Q: The target is an EfeO-type cupredoxin-like domain-containing protein from Azospirillum.

Target sequence: MSAAASPTLAGDDPSFIIEFNDGTMSPQRLEVPADTRFELRLVNKGRTPAEFESLPLRKEKVLAPESESFMVIKGLDPGEYPFFDDFHPEAPPAVLVAK

Starting antibody Fv, numbered sequentially along each chain: VH: QVQLQQPGAELVKPGASVKLSCKASGYTSTDLYIHWVKQRPGHGLEWIGEIYLPKGDTNYNEKIQKKATLTADKSSSTAFMQLSSLTSEDSAVYYCARGRASSYFDVWGAGTTVTVSS VL: DILLTQSPAILSVSPGERVSFSCRASQSIDDNLHWYQQRTNGSPRLLIKYTSYSMSGIPSRFSGSGSGTDFTLSINSVESEDIANYYCQQSNDEQLTFGSGTKLEIK

Predicted starting complex, target first:
Amino acid sequence: MSAAASPTLAGDDPSFIIEFNDGTMSPQRLEVPADTRFELRLVNKGRTPAEFESLPLRKEKVLAPESESFMVIKGLDPGEYPFFDDFHPEAPPAVLVAK
Amino acid sequence: QVQLQQPGAELVKPGASVKLSCKASGYTSTDLYIHWVKQRPGHGLEWIGEIYLPKGDTNYNEKIQKKATLTADKSSSTAFMQLSSLTSEDSAVYYCARGRASSYFDVWGAGTTVTVSS
Amino acid sequence: DILLTQSPAILSVSPGERVSFSCRASQSIDDNLHWYQQRTNGSPRLLIKYTSYSMSGIPSRFSGSGSGTDFTLSINSVESEDIANYYCQQSNDEQLTFGSGTKLEIK
């Protein structure tokens, strides 16, 4: 039993969720493990397109309204990896924190 | 908001080298991908390569003869392209552009017109 | 490398007509296809990213469609300011390529 651990069904990788909703991103700070492969689920609950974009990760995923997708992130050095939604420039930028 | 500044023109002699600049302004960080695109008179657009300003990592077009060397000065948010061994076929407008993470170009400089003549 | 074929090289239409620009990729590029406008003596301007997502400030008469290998840029009612060259560009891999362009003329 791994009651304190993240779900492992996607090949035992930890999985984390980022939600987009017509100009909001949640959470604003997401802690992820450093030096560890993990899955990032992207969920657009809004009625407009959204986008996960991070230049330091060199990752971008466009999300149609009311859709979801995922990506696998290979082990990150410890640090902060900002991301933003280019379809909603009013949205506060968010950050992925690898520890 | 974000702007890319390029000098308007450069006149150079055959066989010489020239170093073109692309200064980014209006950014809140140096976390930028700068691409270079060549356009000869009456021709389409040709991608030359890219540089990631924070680390200086480069990626060049493998299908064309290498004429360009890309460098960056992250403290001044400036990318450079040096063109070497110039011939008349290098006479063109050279654009710099900001690439997003998936390498589409949403901000363009005005271009530098390079003329190679004796 | 991924070859992008644009046809025809020149489109000549009357004001108010609908026009379509074709871009065909030599292999599937999913939706990684972007469209640019370049007016005479101007820099390219990004119109549409990822096949169909219009950039802010682009007139609603412009739209994009397609997937895989066949892509279309459309202007549903051409205006004189639309006189320009139009280029497609793919970002499916690290070796970026542009199409050869289609020139729009207004009769």

A: All structures and binding outcomes here are predictions from modelled interfaces, and none is measured.

Q: The first step is VH Y52→W, in CDR-H2. What happens?

A: It is predicted to be deleterious. The tyrosine only grazes target L55 and P56, and with tryptophan the model finds no reliable binding arrangement. The larger ring may fit poorly beside this loop.

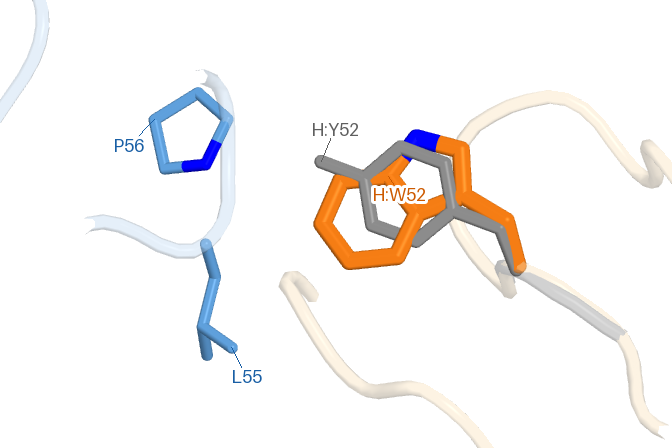
VH Y52→W is overlaid on the starting pose near target L55 and P56, with the old side chain gray, the new one orange and target residues blue. Throughout, dashed lines are the polar contacts of just the one model drawn; the discussion ignores those that don't recur across predictions.

Q: What about VH Y33→K in CDR-H1 with VH S102→P in CDR-H3?

A: Computed binding goes down. VH Y33 rests against target L55 and R58 and hydrogen-bonds to the L55 backbone, while the VH S102 backbone bonds to target E60. The variant's placement is uncertain. Lysine could repel target R58, and proline lacks a backbone NH, so either might be responsible.

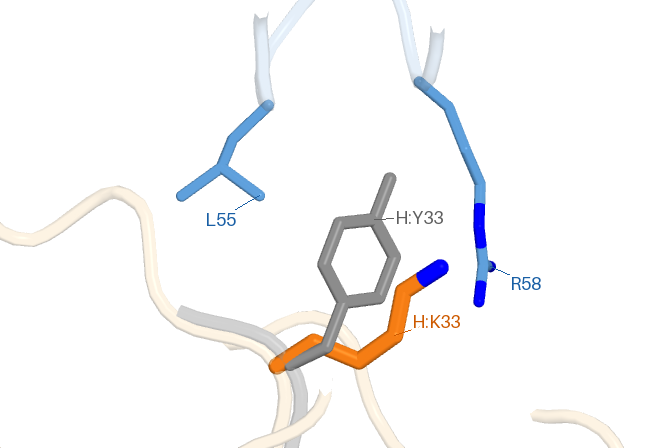
VH Y33→K is overlaid on the starting pose beside target L55 and R58.

Q: And VH Y33→W with VH H35→F, both in CDR-H1?

A: The calculation disfavors the pair and yields no dependable pose. Tryptophan keeps an aromatic face but lacks the tyrosine hydroxyl, and phenylalanine replaces a polar histidine that just brushes target R58. Their effects cannot be separated.

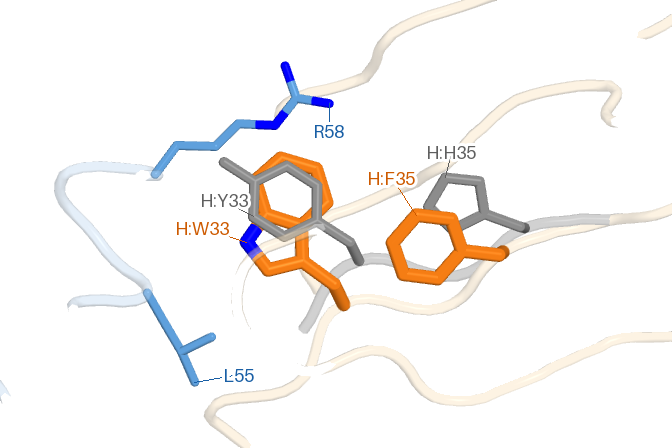
VH Y33→W and H35→F are shown with target L55 and R58.

Q: How does VH D31→N with VH Y33→S fare in the same loop?

A: Predicted binding is reduced, and the docking is again uncertain. Both original residues lean on target L55. Asparagine preserves the shape of aspartate, whereas serine gives up the whole ring, so lost packing is a plausible but unisolated cause.

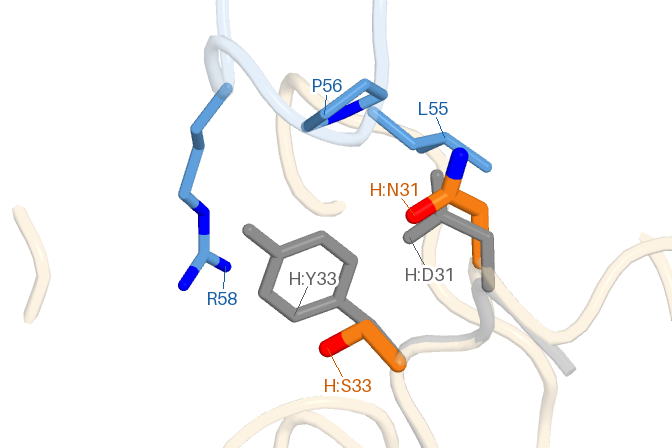
VH D31→N and Y33→S are overlaid on the starting pose near target L55, P56 and R58.

Q: Next is VH E50→D, in CDR-H2.

A: Computed binding goes up, and this becomes the incumbent. The shorter acid keeps the salt bridge to target R58. VH Y52 now settles against target L55 and P56, and VL E94 also pairs with R58, though the VH A101 backbone loses its bond to that arginine. The benefit may come from this rearrangement of neighbours.

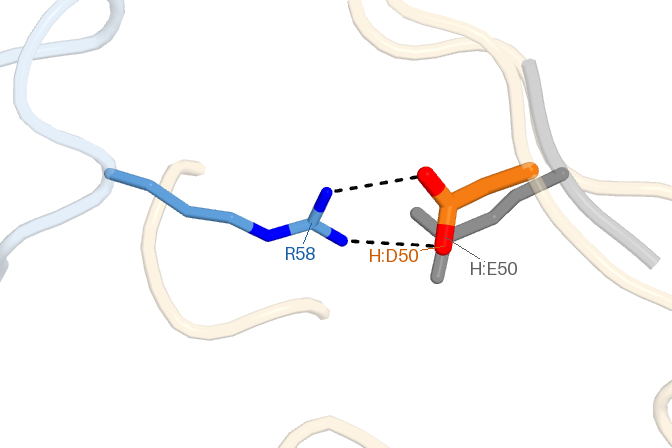
VH E50→D is shown with target R58.

Q: On that design, what do VH T28→K in CDR-H1 and VH Y104→R in CDR-H3 do?

A: The pair is predicted to be beneficial, and both are carried forward. VH Y104 touches and hydrogen-bonds to target E60, whereas arginine forms salt bridges across target E51, E53, E60 and D86. A long, positive side chain suits such an acidic cluster. VH position 28 makes no lasting contact before or after, so the arginine is the likelier contributor, though it is not tested alone.

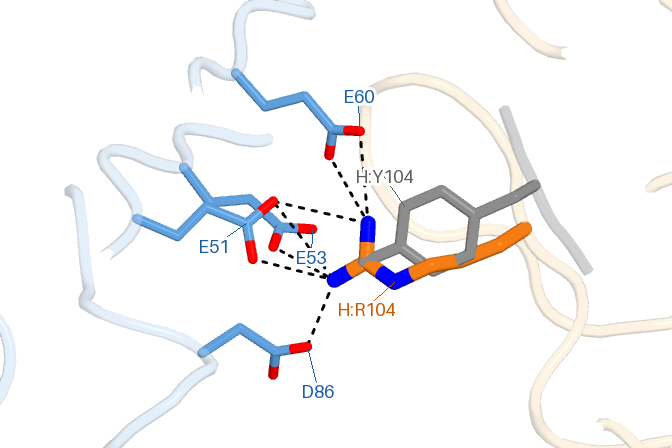
VH Y104→R is shown among target E51, E53, E60 and D86.

Q: What comes of VH Y33→M and VH Y52→N, together with VL Y50→W in CDR-L2?

A: Predicted binding is greatly reduced, with no trustworthy pose. The VH tyrosines cover target L55, P56 and R58, while VL Y50 hydrogen-bonds to target E51 and E60 and lies against V62. Changing ring shapes and hydroxyls on both chains may remove too much support at once.

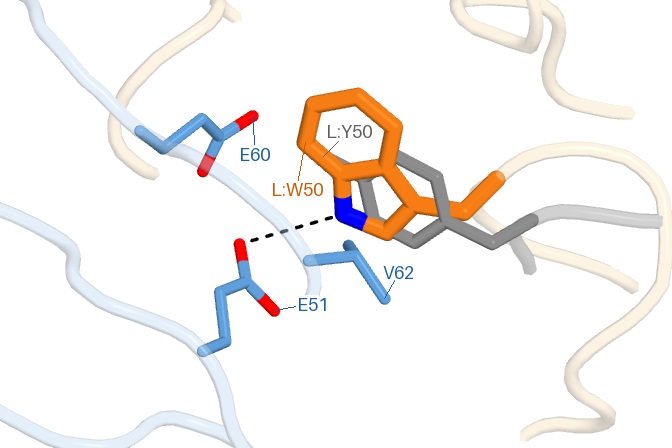
VL Y50→W is shown with target E51, E60 and V62.

Q: Now take VH D50→E, VH R100→G in CDR-H3 and VL E94→M in CDR-L3.

A: The combination is predicted to be roughly neutral, so the incumbent stays. Glycine gives up the arginine's salt bridges to target E53 and D86 and its packing on F84. VL M94 drifts away from target R58, while VH E50 keeps its bridge there. VH A101 gains contact with target R58 and K59, so gains and losses may cancel.

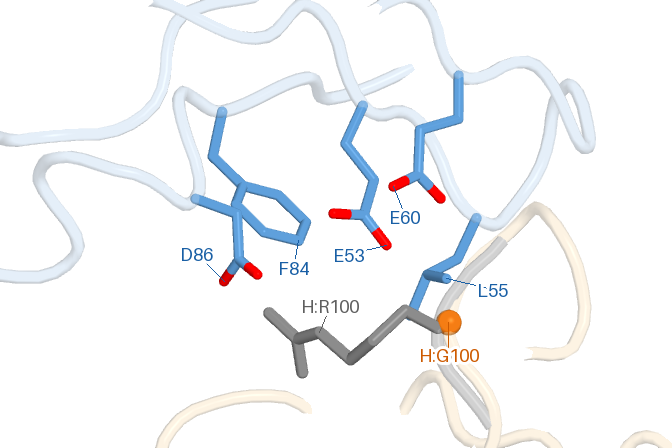
VH R100→G is shown with target E53, L55, E60, F84 and D86.

Q: What does VH D50→E do by itself?

A: It is disfavored by the calculation, and aspartate stays. Either acid bridges to target R58, so the contacts do not explain the difference. The direction agrees with the earlier swap at this position.

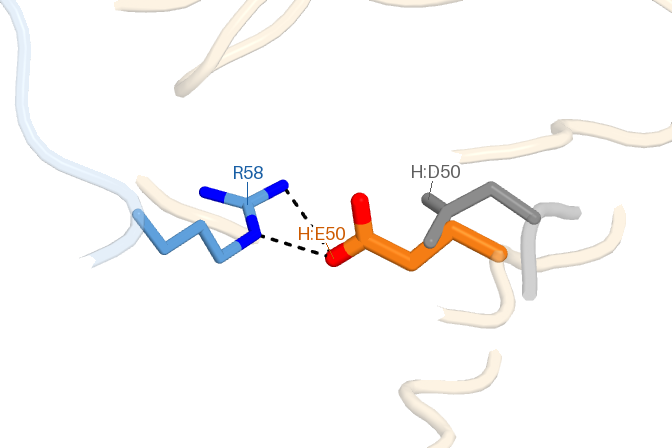
VH D50→E is shown next to target R58.

Q: And VL Y50→V?

A: Predicted binding is essentially unchanged, and the incumbent keeps its tyrosine. Valine still touches target V62 but cannot hydrogen-bond to target E51 or E60. VH R100 also loses its bridge to target E53, and VH S102 its bonds to E60. Those polar contacts appear dispensable here, perhaps because VH R104 already engages the same acids.

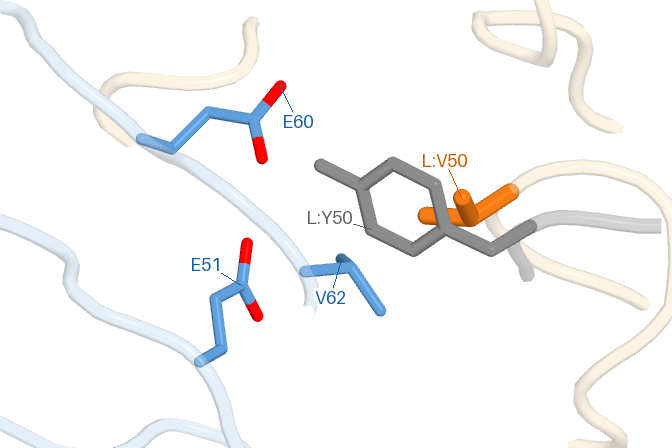
VL Y50→V is shown with target E51, E60 and V62.

Q: How about VL E94→M alone?

A: The calculation favors it, making it the incumbent. Methionine packs against target R58 without the glutamate's salt bridge, which may be redundant since VH D50 already supplies a countercharge. CDR-H3 shifts too: VH R100 trades its bridge to target E53 for packing and a hydrogen bond at target P89, and the backbone bond to E53 passes from VH A101 to S102. Which change matters is unclear.

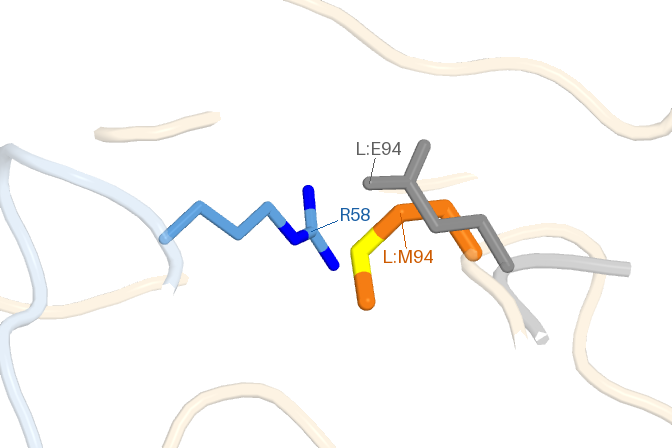
VL E94→M is shown beside target R58.

Q: The next step combines VH D31→R, VH S103→E in CDR-H3 and VL Y53→F in CDR-L2.

A: Computed binding goes down sharply, and the complex cannot be placed with confidence. In the incumbent, VH D31 touches target L55, VH S103 hydrogen-bonds to target E60, and VL Y53 rests on target P49 and F87. Putting glutamate next to E60 invites repulsion, making it a reasonable suspect, but the other mutations could contribute.

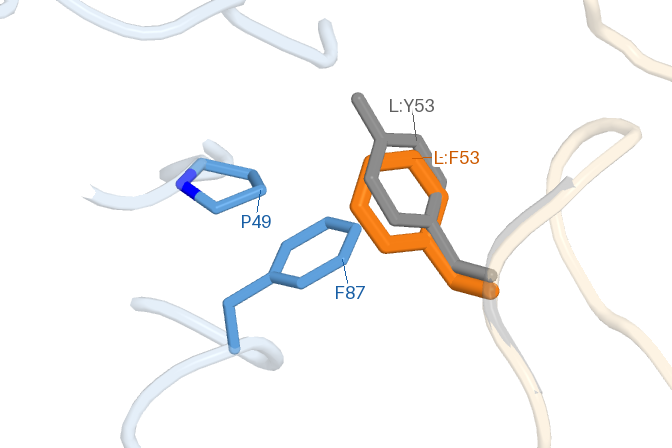
VL Y53→F is overlaid on the incumbent's pose near target P49 and F87.

Q: What is the effect of VL Q95→P, in CDR-L3?

A: This mutation is predicted to be deleterious. Neither residue holds a contact with the target, yet CDR-H3 largely reverses its recent shift: VH R100 leaves target P89 for E53, and VH A101 returns to target E53 and R58. Proline restricts the backbone, so it may act indirectly through loop shape.

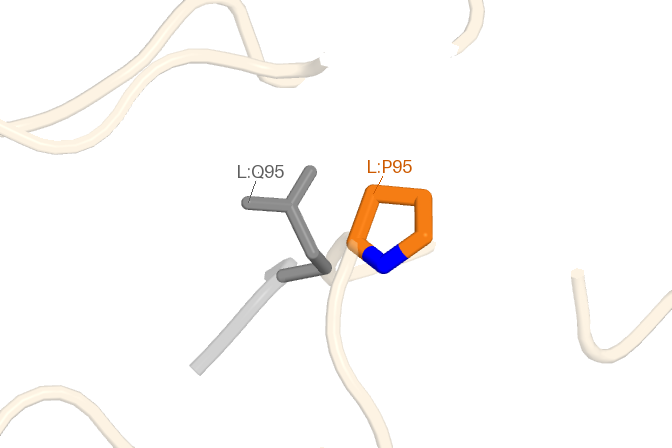
VL Q95→P is shown, with no target residue near enough to draw.

Q: What about VH D50→E with VH S102→R and VH S103→G?

A: Predicted binding is improved, and all three enter the incumbent. VH S102 makes backbone bonds to target E53 and R58. Arginine instead lies along target K59 and E60, bonds to the R58 backbone and uses its own backbone to bind E60. Glycine drops the serine's bond to target E60 but may give the loop freedom to settle.

VH E50 keeps the bridge to target R58, VH Y33 gains a hydrogen bond to it, and VH Y52 loosens from target L55 and P56. Since glutamate alone was disfavored earlier, the CDR-H3 pair probably supplies the gain, though the altered surroundings could also change which acid fits.

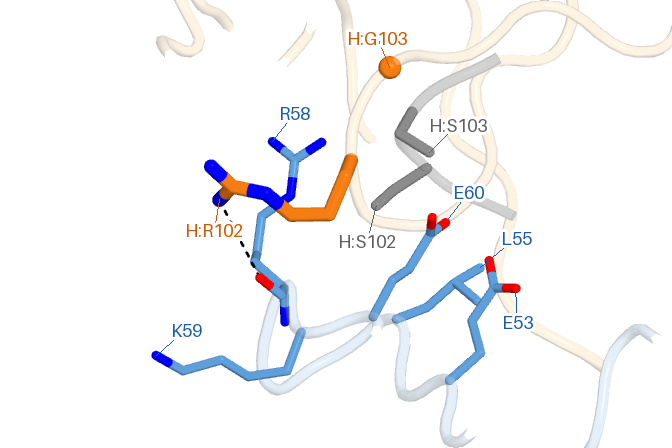
VH S102→R and S103→G are shown with target E53, L55, R58, K59 and E60.

Q: And VH R100→N, VH A101→G and VL Y53→M?

A: The calculation strongly disfavors them, and no convincing pose emerges. VH R100 bridges to target D86 and packs against E53 and F84. VH A101 nestles among target E53, L55, R58 and E60, and VL Y53 covers target P49, V62 and F87. Losing a charge, a methyl group and a ring together may be too much. An earlier combination tolerated glycine at VH 100, so losing the arginine need not be the cause.

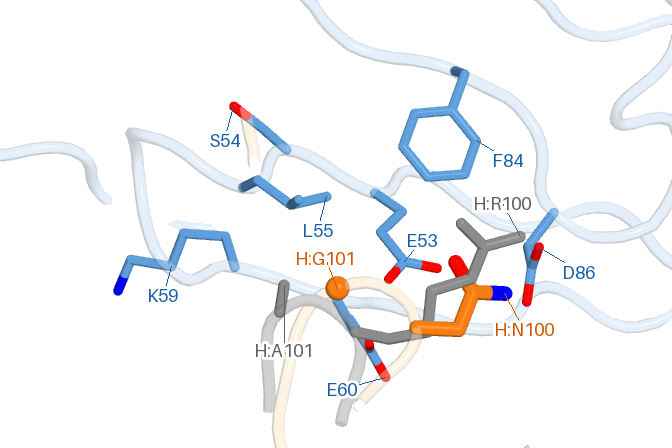
VH R100→N and A101→G are overlaid on the incumbent's pose near target E53, S54, L55, K59, E60, F84 and D86.

Q: Which design comes out best overall?

A: It is the incumbent carrying VH T28→K, S102→R, S103→G and Y104→R plus VL E94→M, with VH 50 back at its original glutamate. Its predicted binding is far better than that of the start, and its interface is modelled with confidence.

Final sequence: VH: QVQLQQPGAELVKPGASVKLSCKASGYKSTDLYIHWVKQRPGHGLEWIGEIYLPKGDTNYNEKIQKKATLTADKSSSTAFMQLSSLTSEDSAVYYCARGRARGRFDVWGAGTTVTVSS VL: DILLTQSPAILSVSPGERVSFSCRASQSIDDNLHWYQQRTNGSPRLLIKYTSYSMSGIPSRFSGSGSGTDFTLSINSVESEDIANYYCQQSNDMQLTFGSGTKLEIK

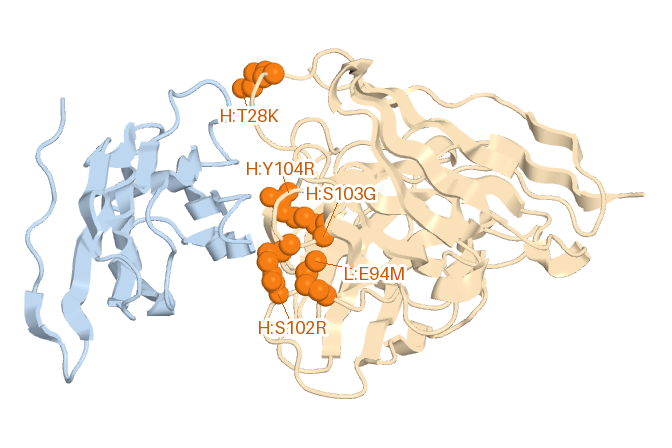
The whole final complex is shown with the target pale blue, the binder pale orange and side chains that differ from the start as orange spheres.

Q: What does this target want from a binder?

A: The predictions favor positive charge facing target E51, E53, E60 and D86, supplied by VH R104 with VH R100 and framework residue VL K49. Target R58 pairs with an acid at VH 50, where aspartate wins the isolated comparisons, and a second acid at VL 94 is less favored than methionine. In the middle of CDR-H3, the preferred design has a small VH A101, a long R102 and a flexible G103, with backbone bonds from A101 and R102 gripping the target strands.

Around this charged centre, the models favor keeping VH Y33 against target L55 and R58, and VL Y53 over target P49, V62 and F87. Every variant replacing either loses a reliable pose, although always alongside other mutations. VL 50 accepts either tyrosine or valine against target V62.

The calculations argue against tryptophan at VH 52 and proline at VL 95. More tentatively, they discourage proline at VH 102 and an acid at VH 103, next to the target's own negative charge.